# Fitting an antibody to a DUF2442 domain-containing protein

This site on the DUF2442 domain-containing protein mixes an acidic stretch, a basic patch and exposed hydrophobic side chains. A binder must complement both kinds of charge while replacing the water it strips from polar groups.

Target: MRAKEIINNQKEPLIFYKYQPRVLSLECSKQEITACLDDGRKLSIPTTWFTRLRKATLKQLKNYRILPDAYHIHWPELDEDISLRVFTDGLESGCC

Starting antibody Fv: VH: EVKLLESGPGLVQPSQTLSLTCTVSGFSLDYYSVSWVRQPPGKGLEWIAAILSNGKENYNSALKSRLSINRDTSKSQVFLKMNSLQTEDTAIYFCTRKEDSSPFYYWGPGTMVTVSS VL: DIQMTQSPPSLSASLGDKVTITCQASQDIFIELAWYQQKPGKAPRQLIRYASILFLGTPSRFSGSGSGRDFSFSISNVASEDIASYYCLQYDDGYTFGAGTKLEIK

Modelled complex:
Amino acid sequence: MRAKEIINNQKEPLIFYKYQPRVLSLECSKQEITACLDDGRKLSIPTTWFTRLRKATLKQLKNYRILPDAYHIHWPELDEDISLRVFTDGLESGCC
Amino acid sequence: EVKLLESGPGLVQPSQTLSLTCTVSGFSLDYYSVSWVRQPPGKGLEWIAAILSNGKENYNSALKSRLSINRDTSKSQVFLKMNSLQTEDTAIYFCTRKEDSSPFYYWGPGTMVTVSS
Amino acid sequence: DIQMTQSPPSLSASLGDKVTITCQASQDIFIELAWYQQKPGKAPRQLIRYASILFLGTPSRFSGSGSGRDFSFSISNVASEDIASYYCLQYDDGYTFGAGTKLEIK
Repeated sequence: MRAKEIINNQKEPLIFYKYQPRVLSLECSKQEITACLDDGRKLSIPTTWFTRLRKATLKQLKNYRILPDAYHIHWPELDEDISLRVFTDGLESGCC
Repeated sequence: EVKLLESGPGLVQPSQTLSLTCTVSGFSLDYYSVSWVRQPPGKGLEWIAAILSNGKENYNSALKSRLSINRDTSKSQVFLKMNSLQTEDTAIYFCTRKEDSSPFYYWGPGTMVTVSS
Repeated sequence: DIQMTQSPPSLSASLGDKVTITCQASQDIFIELAWYQQKPGKAPRQLIRYASILFLGTPSRFSGSGSGRDFSFSISNVASEDIASYYCLQYDDGYTFGAGTKLEIK
């Protein structure tokens, strides 16, 4: 059963039937990075959104790790971290 | 929940060595870089040093000769040392962590260090 | 090292005004520029990344623009809660804060 997380006016989510998608893997190109989620979605962002990703070689982009929370992606050679929120909400994730 | 908390001596004398600790929770130092930023009273912000997730150390070039940064990942602690303190080193010292390519997104509350005889 | 020249050092504004703060980098930093707000006695709070992208909880009356060496930050419809110091930060090569701008309401 999939439960939709309900975010109210608190920073803590409400708990009824909670589901948080997890990042399983990335598909990387020089132009975009695609997060593959455990709910079957594939979400893409352009590498040009993040200067360190834009400047990186394809080898460096593919050298990522998904952190234990399955929510953050880390590129050790780039010292760069990106959350799943960027993929779901875009760069304007603070607006709305 | 990501939290950072600085601790230090408060008052130190000139020429002594400052030792600061940043205790973190809600994340692992194996995955995130931590920086120190300071602010003299009534003045602006200055980045001092960082320790990267791979243990690499980066320092502000103007202060590098007096600084060392290290960590104990098993204790979730980052340590900053500054030698040969001067009165100009009086400042609030913050530790901070990046998020989504934002270099200083999570901040501790800061700890005041006064260098005075 | 990259130098950041922020102006003005202080501003006095009336409620509802639009204010603009500028930062100039000593070399091309593309869009690797952030804006911070700091209220007295508090840690800085990031408002903007990549010159123009607002963070979560940043009111839409804040805006940023620029690329290369010249950057601007604006507050439309200044409110009393905007009394703070504002700093730019370059993060292209190392980290350099601007000297800050203190905003006061008259």

All structures and binding effects here come from computational prediction, not experiment. Numbering runs sequentially along each chain. Antibody residues are marked heavy or light, and unmarked residues belong to the target. Each mutant is compared with the parent sequence, the best design so far.

## The heavy chain at the acidic stretch

The first mutant makes L to G at heavy position 52, where leucine rests against target D79. With this replacement, the predicted hold on the target loosens. No reliable binding pose emerges; glycine probably removes useful packing and makes the loop more flexible.

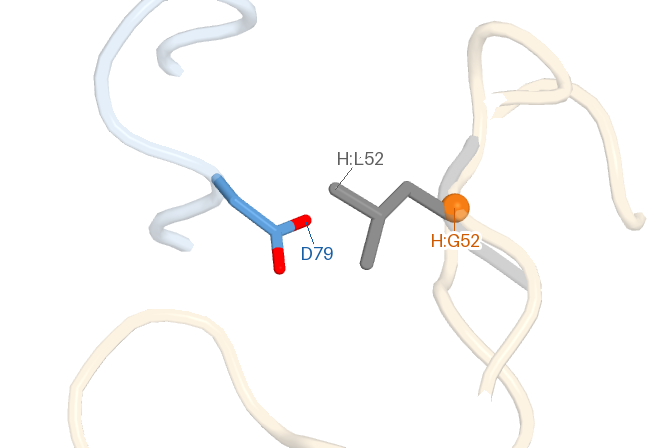
L to G at heavy 52, overlaid on the parent pose near D79, with the old side chain gray, the replacement orange and the target blue. The close-ups each come from a single predicted structure, whose polar contacts are dashed; the description keeps to bonds found in a majority of the models.

Next comes K to N at heavy position 98. The lysine hydrogen-bonds to the D79 backbone but lies near the similarly positive R52. In the prediction, this seems to hurt binding. The mutant has no dependable pose, but lysine's reach and charge beside the acidic stretch may outweigh the repulsion.

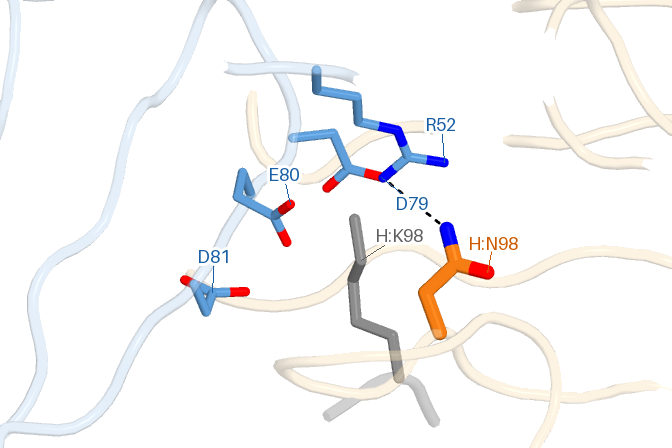
K to N at heavy 98, with target R52 and D79 to D81.

## The light-chain loops

This mutant pairs E to D at light position 32 with F to Q at light position 55. The glutamate touches and hydrogen-bonds to T51, while the phenylalanine has no stable contact. Binding is predicted to get much stronger, and both replacements enter the parent sequence. Light D32 keeps the hydrogen bond and light Q55 finds no steady partner, so the contacts do not explain the gain.

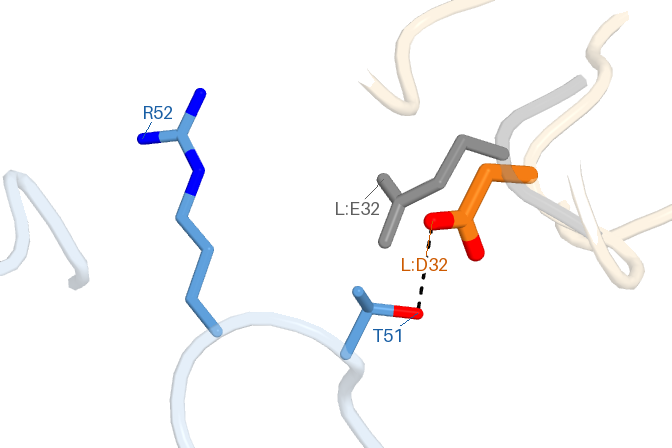
E to D at light 32, with target T51 and R52.

L to G at light position 54 removes a side chain that grazes E92 and S93. The modelled hold is essentially unchanged, and the parent sequence stays. Glycine forms a backbone hydrogen bond to S93, perhaps offset by added flexibility.

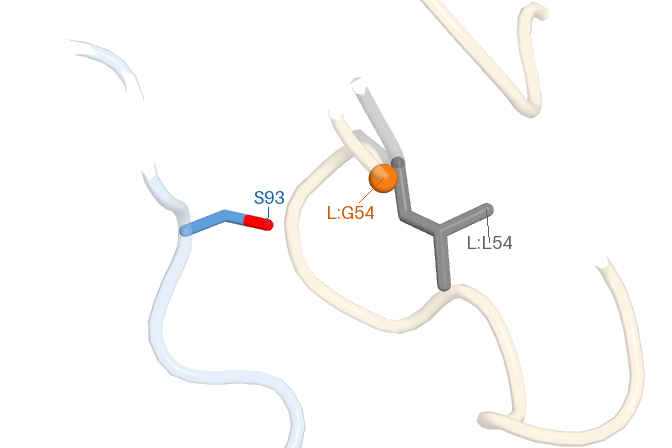
L to G at light 54, with target S93.

## The serines facing H74 and D79

S to H at heavy position 33 replaces a hydrogen-bond partner of D79. This seems to hurt predicted binding badly. No convincing pose results, possibly because the ring cannot fit where the small hydroxyl sits.

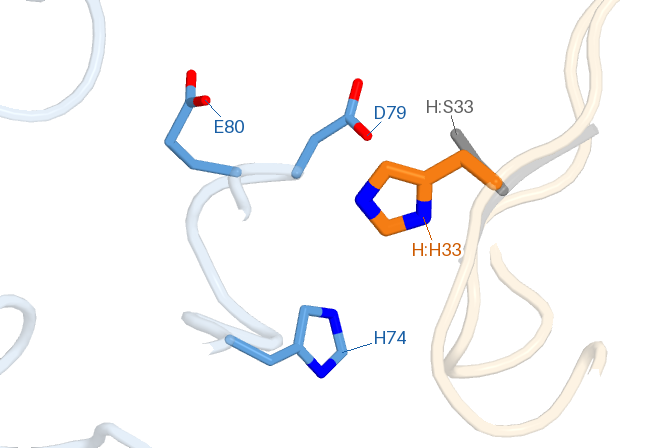
S to H at heavy 33, with target H74, D79 and E80.

S to R at heavy position 53 replaces a hydrogen-bond partner of H74. The predicted effect is much weaker binding. The antibody's placement becomes uncertain; despite the nearby acids, arginine may simply be too long.

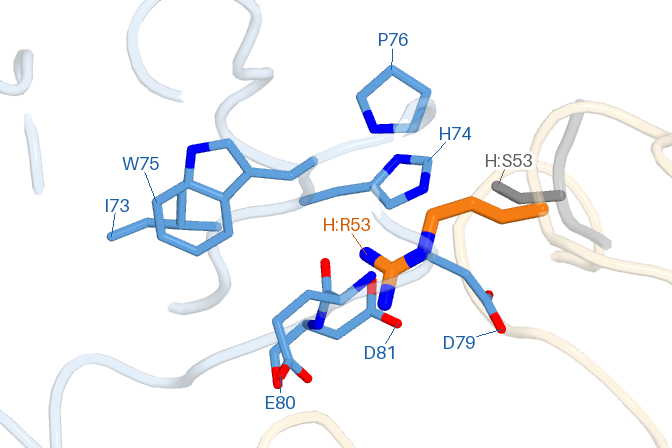
S to R at heavy 53, overlaid on the parent pose near target H74, P76 and D79.

## Across both chains

One mutant combines L to S at heavy position 52, D to I at heavy 100, Y to V at light 50 and I to S at light 53. Heavy L52 touches D79, heavy D100 hydrogen-bonds to S83 and touches V86, and the light pair meet F50 and L91, respectively. With these replacements, the predicted hold loosens sharply. No trustworthy pose remains. Losing hydrogen bonds and hydrophobic surface could both matter, but no single replacement can be blamed.

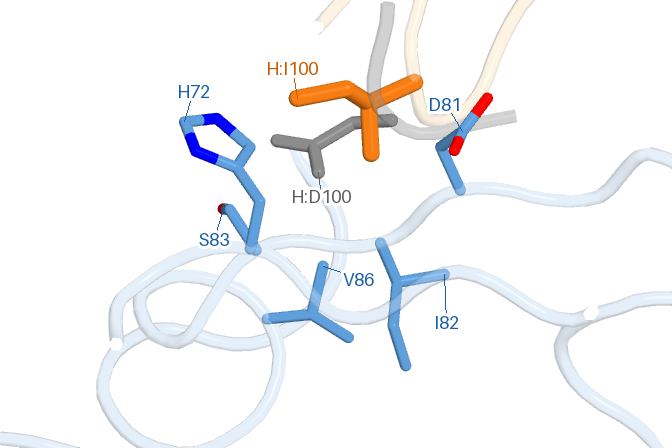
D to I at heavy 100, with target H72, S83 and V86.

Another makes Y to G at heavy position 32, S to A at heavy 33, L to M at light 54 and L to F at light 56. The tyrosine lies against L67 and D81, the serine bonds to D79, and the leucines skim E92, S93 and R85. The set seems very harmful to modelled binding. Light M54 now meets S93 and G94, and light F56 meets C96, but the shortened heavy residues only brush D81 and D79. Heavy S101 also loses its backbone bond to D81. Peripheral packing apparently cannot repay central losses.

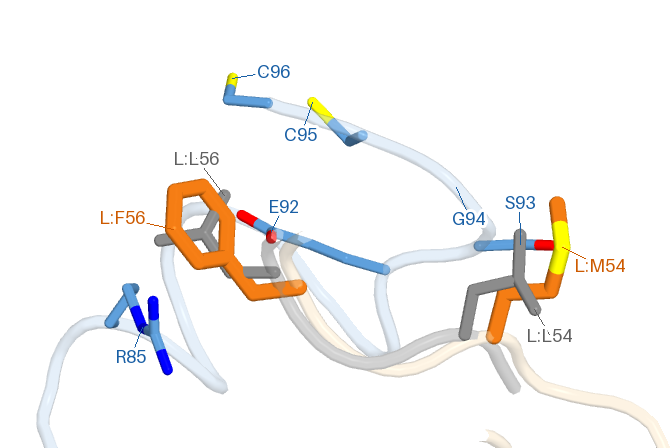
L to M at light 54 and L to F at light 56, with target R85 and E92 to C96.

The next combines K to F at heavy position 98, D to W at light 32, L to T at light 54 and Y to W at light 95. The lysine bonds to D79 and forms a salt bridge with E80, and the aspartate bonds to T51. The leucine grazes E92 and S93, and the tyrosine R52. Binding is expected to get much weaker. There is no settled pose to inspect, though aromatic rings plausibly suit these polar contacts poorly.

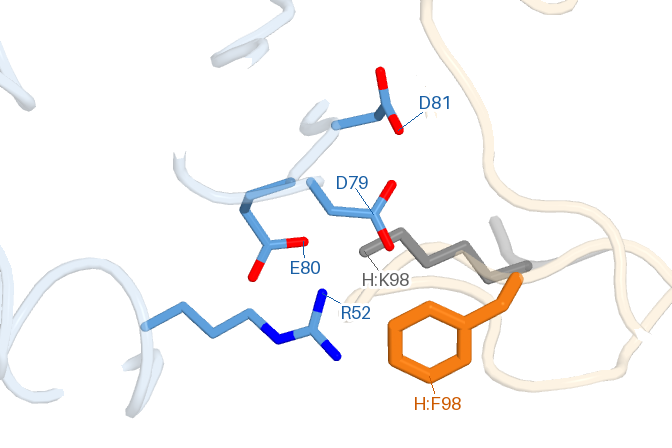
K to F at heavy 98, overlaid on the parent pose near target R52 and D79 to D81.

## Around L67 and the D81 strand

Y to I at heavy position 31 comes with S to D at light position 52. The tyrosine covers L67 and P68; the serine has no lasting contact. With this pair, the computed hold loosens. Heavy I31 keeps L67 and engages H74 but leaves P68, heavy Y32 loses L67, and light D52 has no steady partner. Reduced coverage of this hydrophobic patch may contribute.

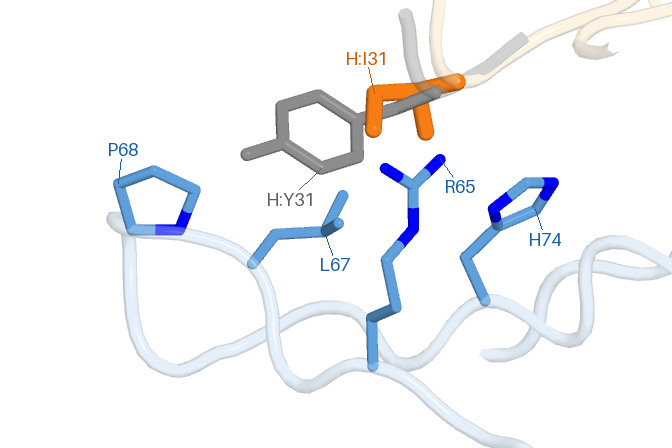
Y to I at heavy 31, with target R65, L67, P68 and H74.

S to G at heavy position 101 alters a residue that touches F50, hydrogen-bonds to E80 and pairs backbones with D81. This seems to help predicted binding, and it joins the parent sequence. Glycine only brushes those residues, but light F30 now meets R54, and light D32 forms a salt bridge with it. Removing the side chain may let the light chain settle against the basic patch.

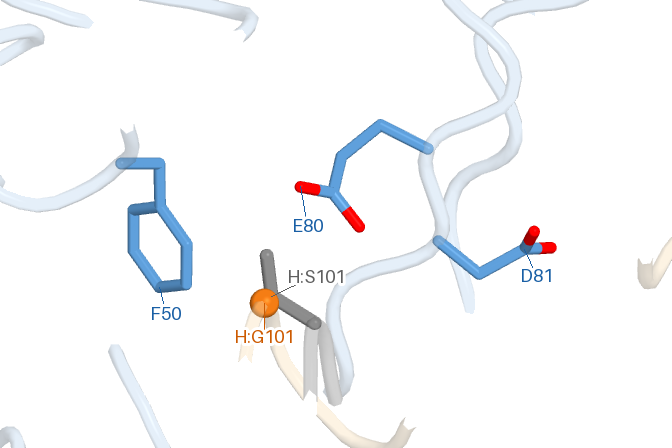
S to G at heavy 101, with target F50, E80 and D81.

D to R at heavy position 100 accompanies R to K at light position 49. The aspartate bonds to S83, pairs with R85 and touches V86; the arginine bonds to the L91 backbone. The expected effect is much weaker binding. The pose shifts, with heavy R100 reaching H72 and C96 and light K49 merely skimming G94 and C95. Charge reversal near R85 is a plausible cause, although it is not tested alone.

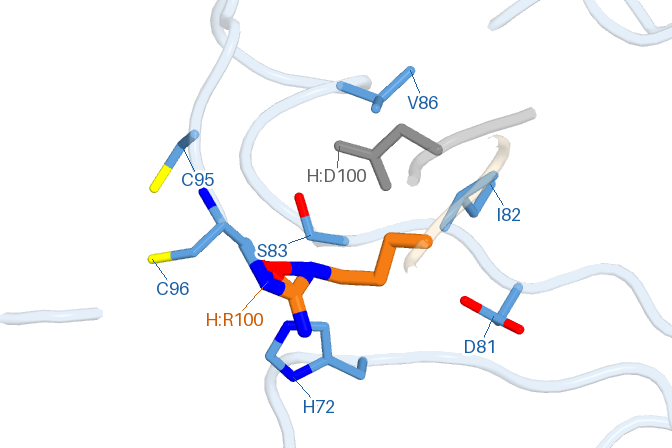
D to R at heavy 100, with target H72, D81, S83 and C96.

## The charged patches and their borders

This mutant makes Y to W at heavy position 32, K to V at heavy 98, F to L at light 30 and D to A at light 92. The aromatics touch D81 and R54, respectively; the lysine forms salt bridges with D79 and E80, and the aspartate with K55. The predicted hold loosens greatly. Heavy W32 spreads across L67, H72 and D81, but heavy V98 and light A92 disengage, and light L30 scarcely reaches R54. The lost charge pairs probably outweigh the added packing.

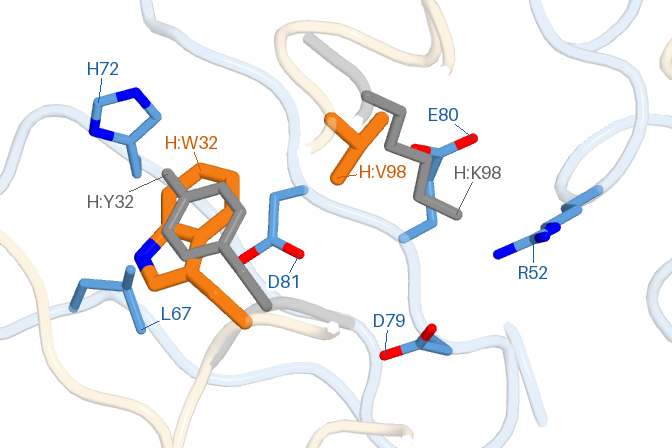
Y to W at heavy 32 and K to V at heavy 98, with target L67, H72 and D79 to D81.

I to H at light position 53 changes a residue resting on L91 and E92. It seems binding-neutral in the prediction and is not kept. Histidine still covers L91, which may be enough here.

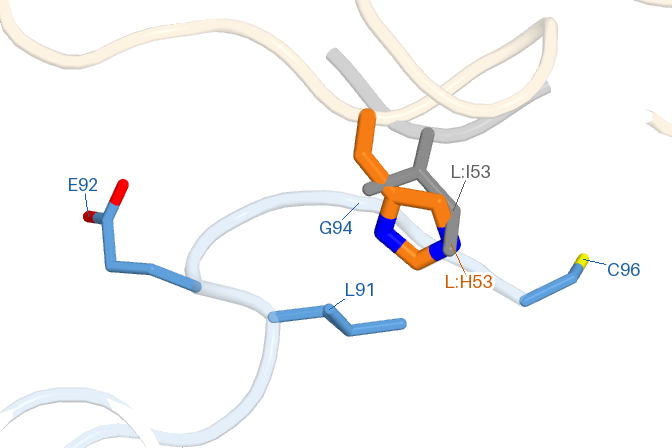
I to H at light 53, with target L91 and E92.

L to W at heavy position 52 revisits the leucine against D79. The predicted effect is stronger binding, and the parent sequence adopts the replacement. Tryptophan covers L78 and D79 and hydrogen-bonds to D79, while heavy N54 engages P76, although heavy K98 loses its D79 salt bridge. Taken with the glycine result, this suggests that a broad side chain suits the position.

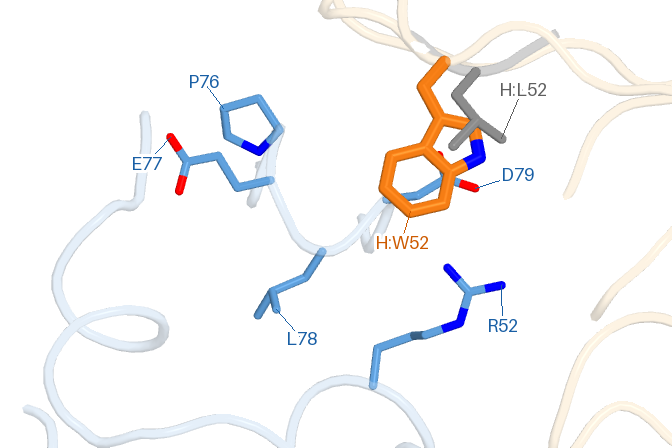
L to W at heavy 52, with target R52 and P76 to D79.

D to N at light position 92 neutralizes a residue holding K55 through a salt bridge and a backbone hydrogen bond. The modelled hold is about the same, so the parent sequence stays. Asparagine keeps the backbone bond and trades the bridge for a hydrogen bond, apparently an adequate substitute.

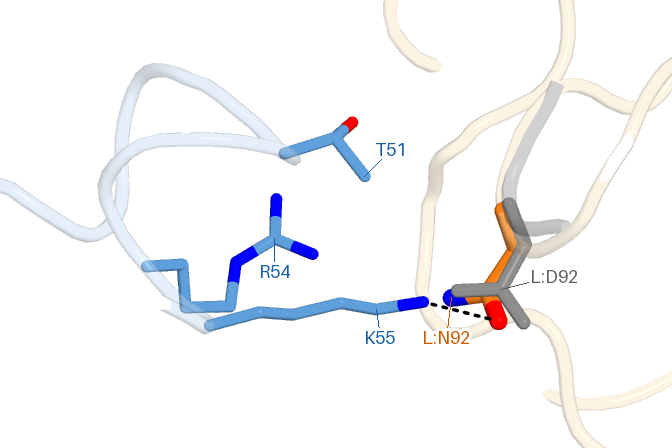
D to N at light 92, with target T51, R54 and K55.

D to N at light position 92 returns alongside N to T at heavy 54, E to H at heavy 99 and I to R at light 31. Light D92 holds K55, heavy N54 touches P76 and bonds to its backbone, and the others lack steady contacts. The combination seems to help predicted binding and is kept. Heavy T54 retains only the packing, light N92 bonds to K55, and heavy H99 and light R31 remain unengaged. Light F30 and light Y50 gain contact with T48, which might explain the improvement, but no single replacement earns the credit.

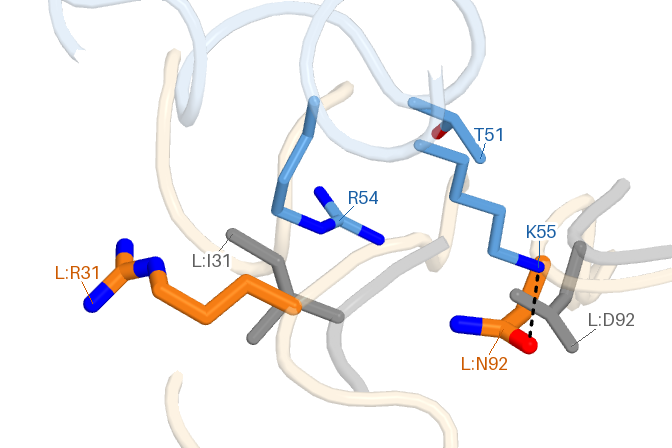
D to N at light 92 and I to R at light 31, with target T51, R54 and K55.

## The whole interface

The best design overall: VH: EVKLLESGPGLVQPSQTLSLTCTVSGFSLDYYSVSWVRQPPGKGLEWIAAIWSTGKENYNSALKSRLSINRDTSKSQVFLKMNSLQTEDTAIYFCTRKHDGSPFYYWGPGTMVTVSS VL: DIQMTQSPPSLSASLGDKVTITCQASQDIFRDLAWYQQKPGKAPRQLIRYASILQLGTPSRFSGSGSGRDFSFSISNVASEDIASYYCLQYNDGYTFGAGTKLEIK

It carries heavy W52, heavy T54, heavy H99 and heavy G101, plus light R31, light D32, light Q55 and light N92. Its interface is confidently modelled, and its predicted binding is far stronger than at the start.

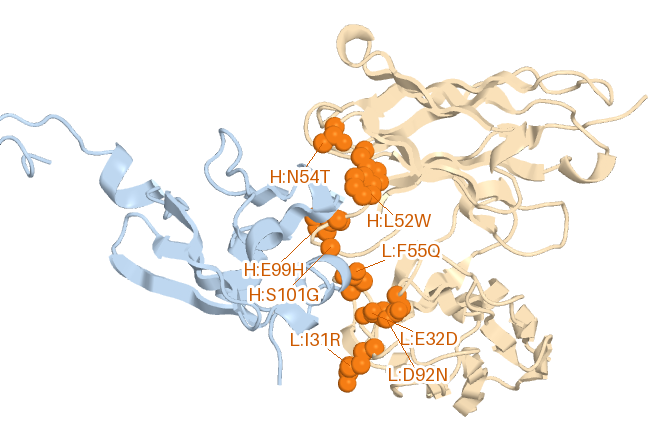
The final complex, with the target pale blue, the binder pale orange and changed side chains as orange spheres.

Around the target's acidic stretch, the predictions favor lysine at heavy 98, small hydrogen-bonding residues at heavy 33 and 53, a broad aromatic at heavy 52 and glycine at heavy 101. Combined mutants suggest, less firmly, keeping heavy Y31 over L67 and P68 and heavy D100 beside S83.

At the basic patch, the favored design places aromatics at light 30 and 50, a short acid at light 32, and a hydrogen-bond partner for K55 at light 92, which need not be charged. The predictions discourage bulky replacements for the heavy-chain serines facing D79 and H74, removing the lysine at heavy 98, and trading central polar contacts for packing at the rim.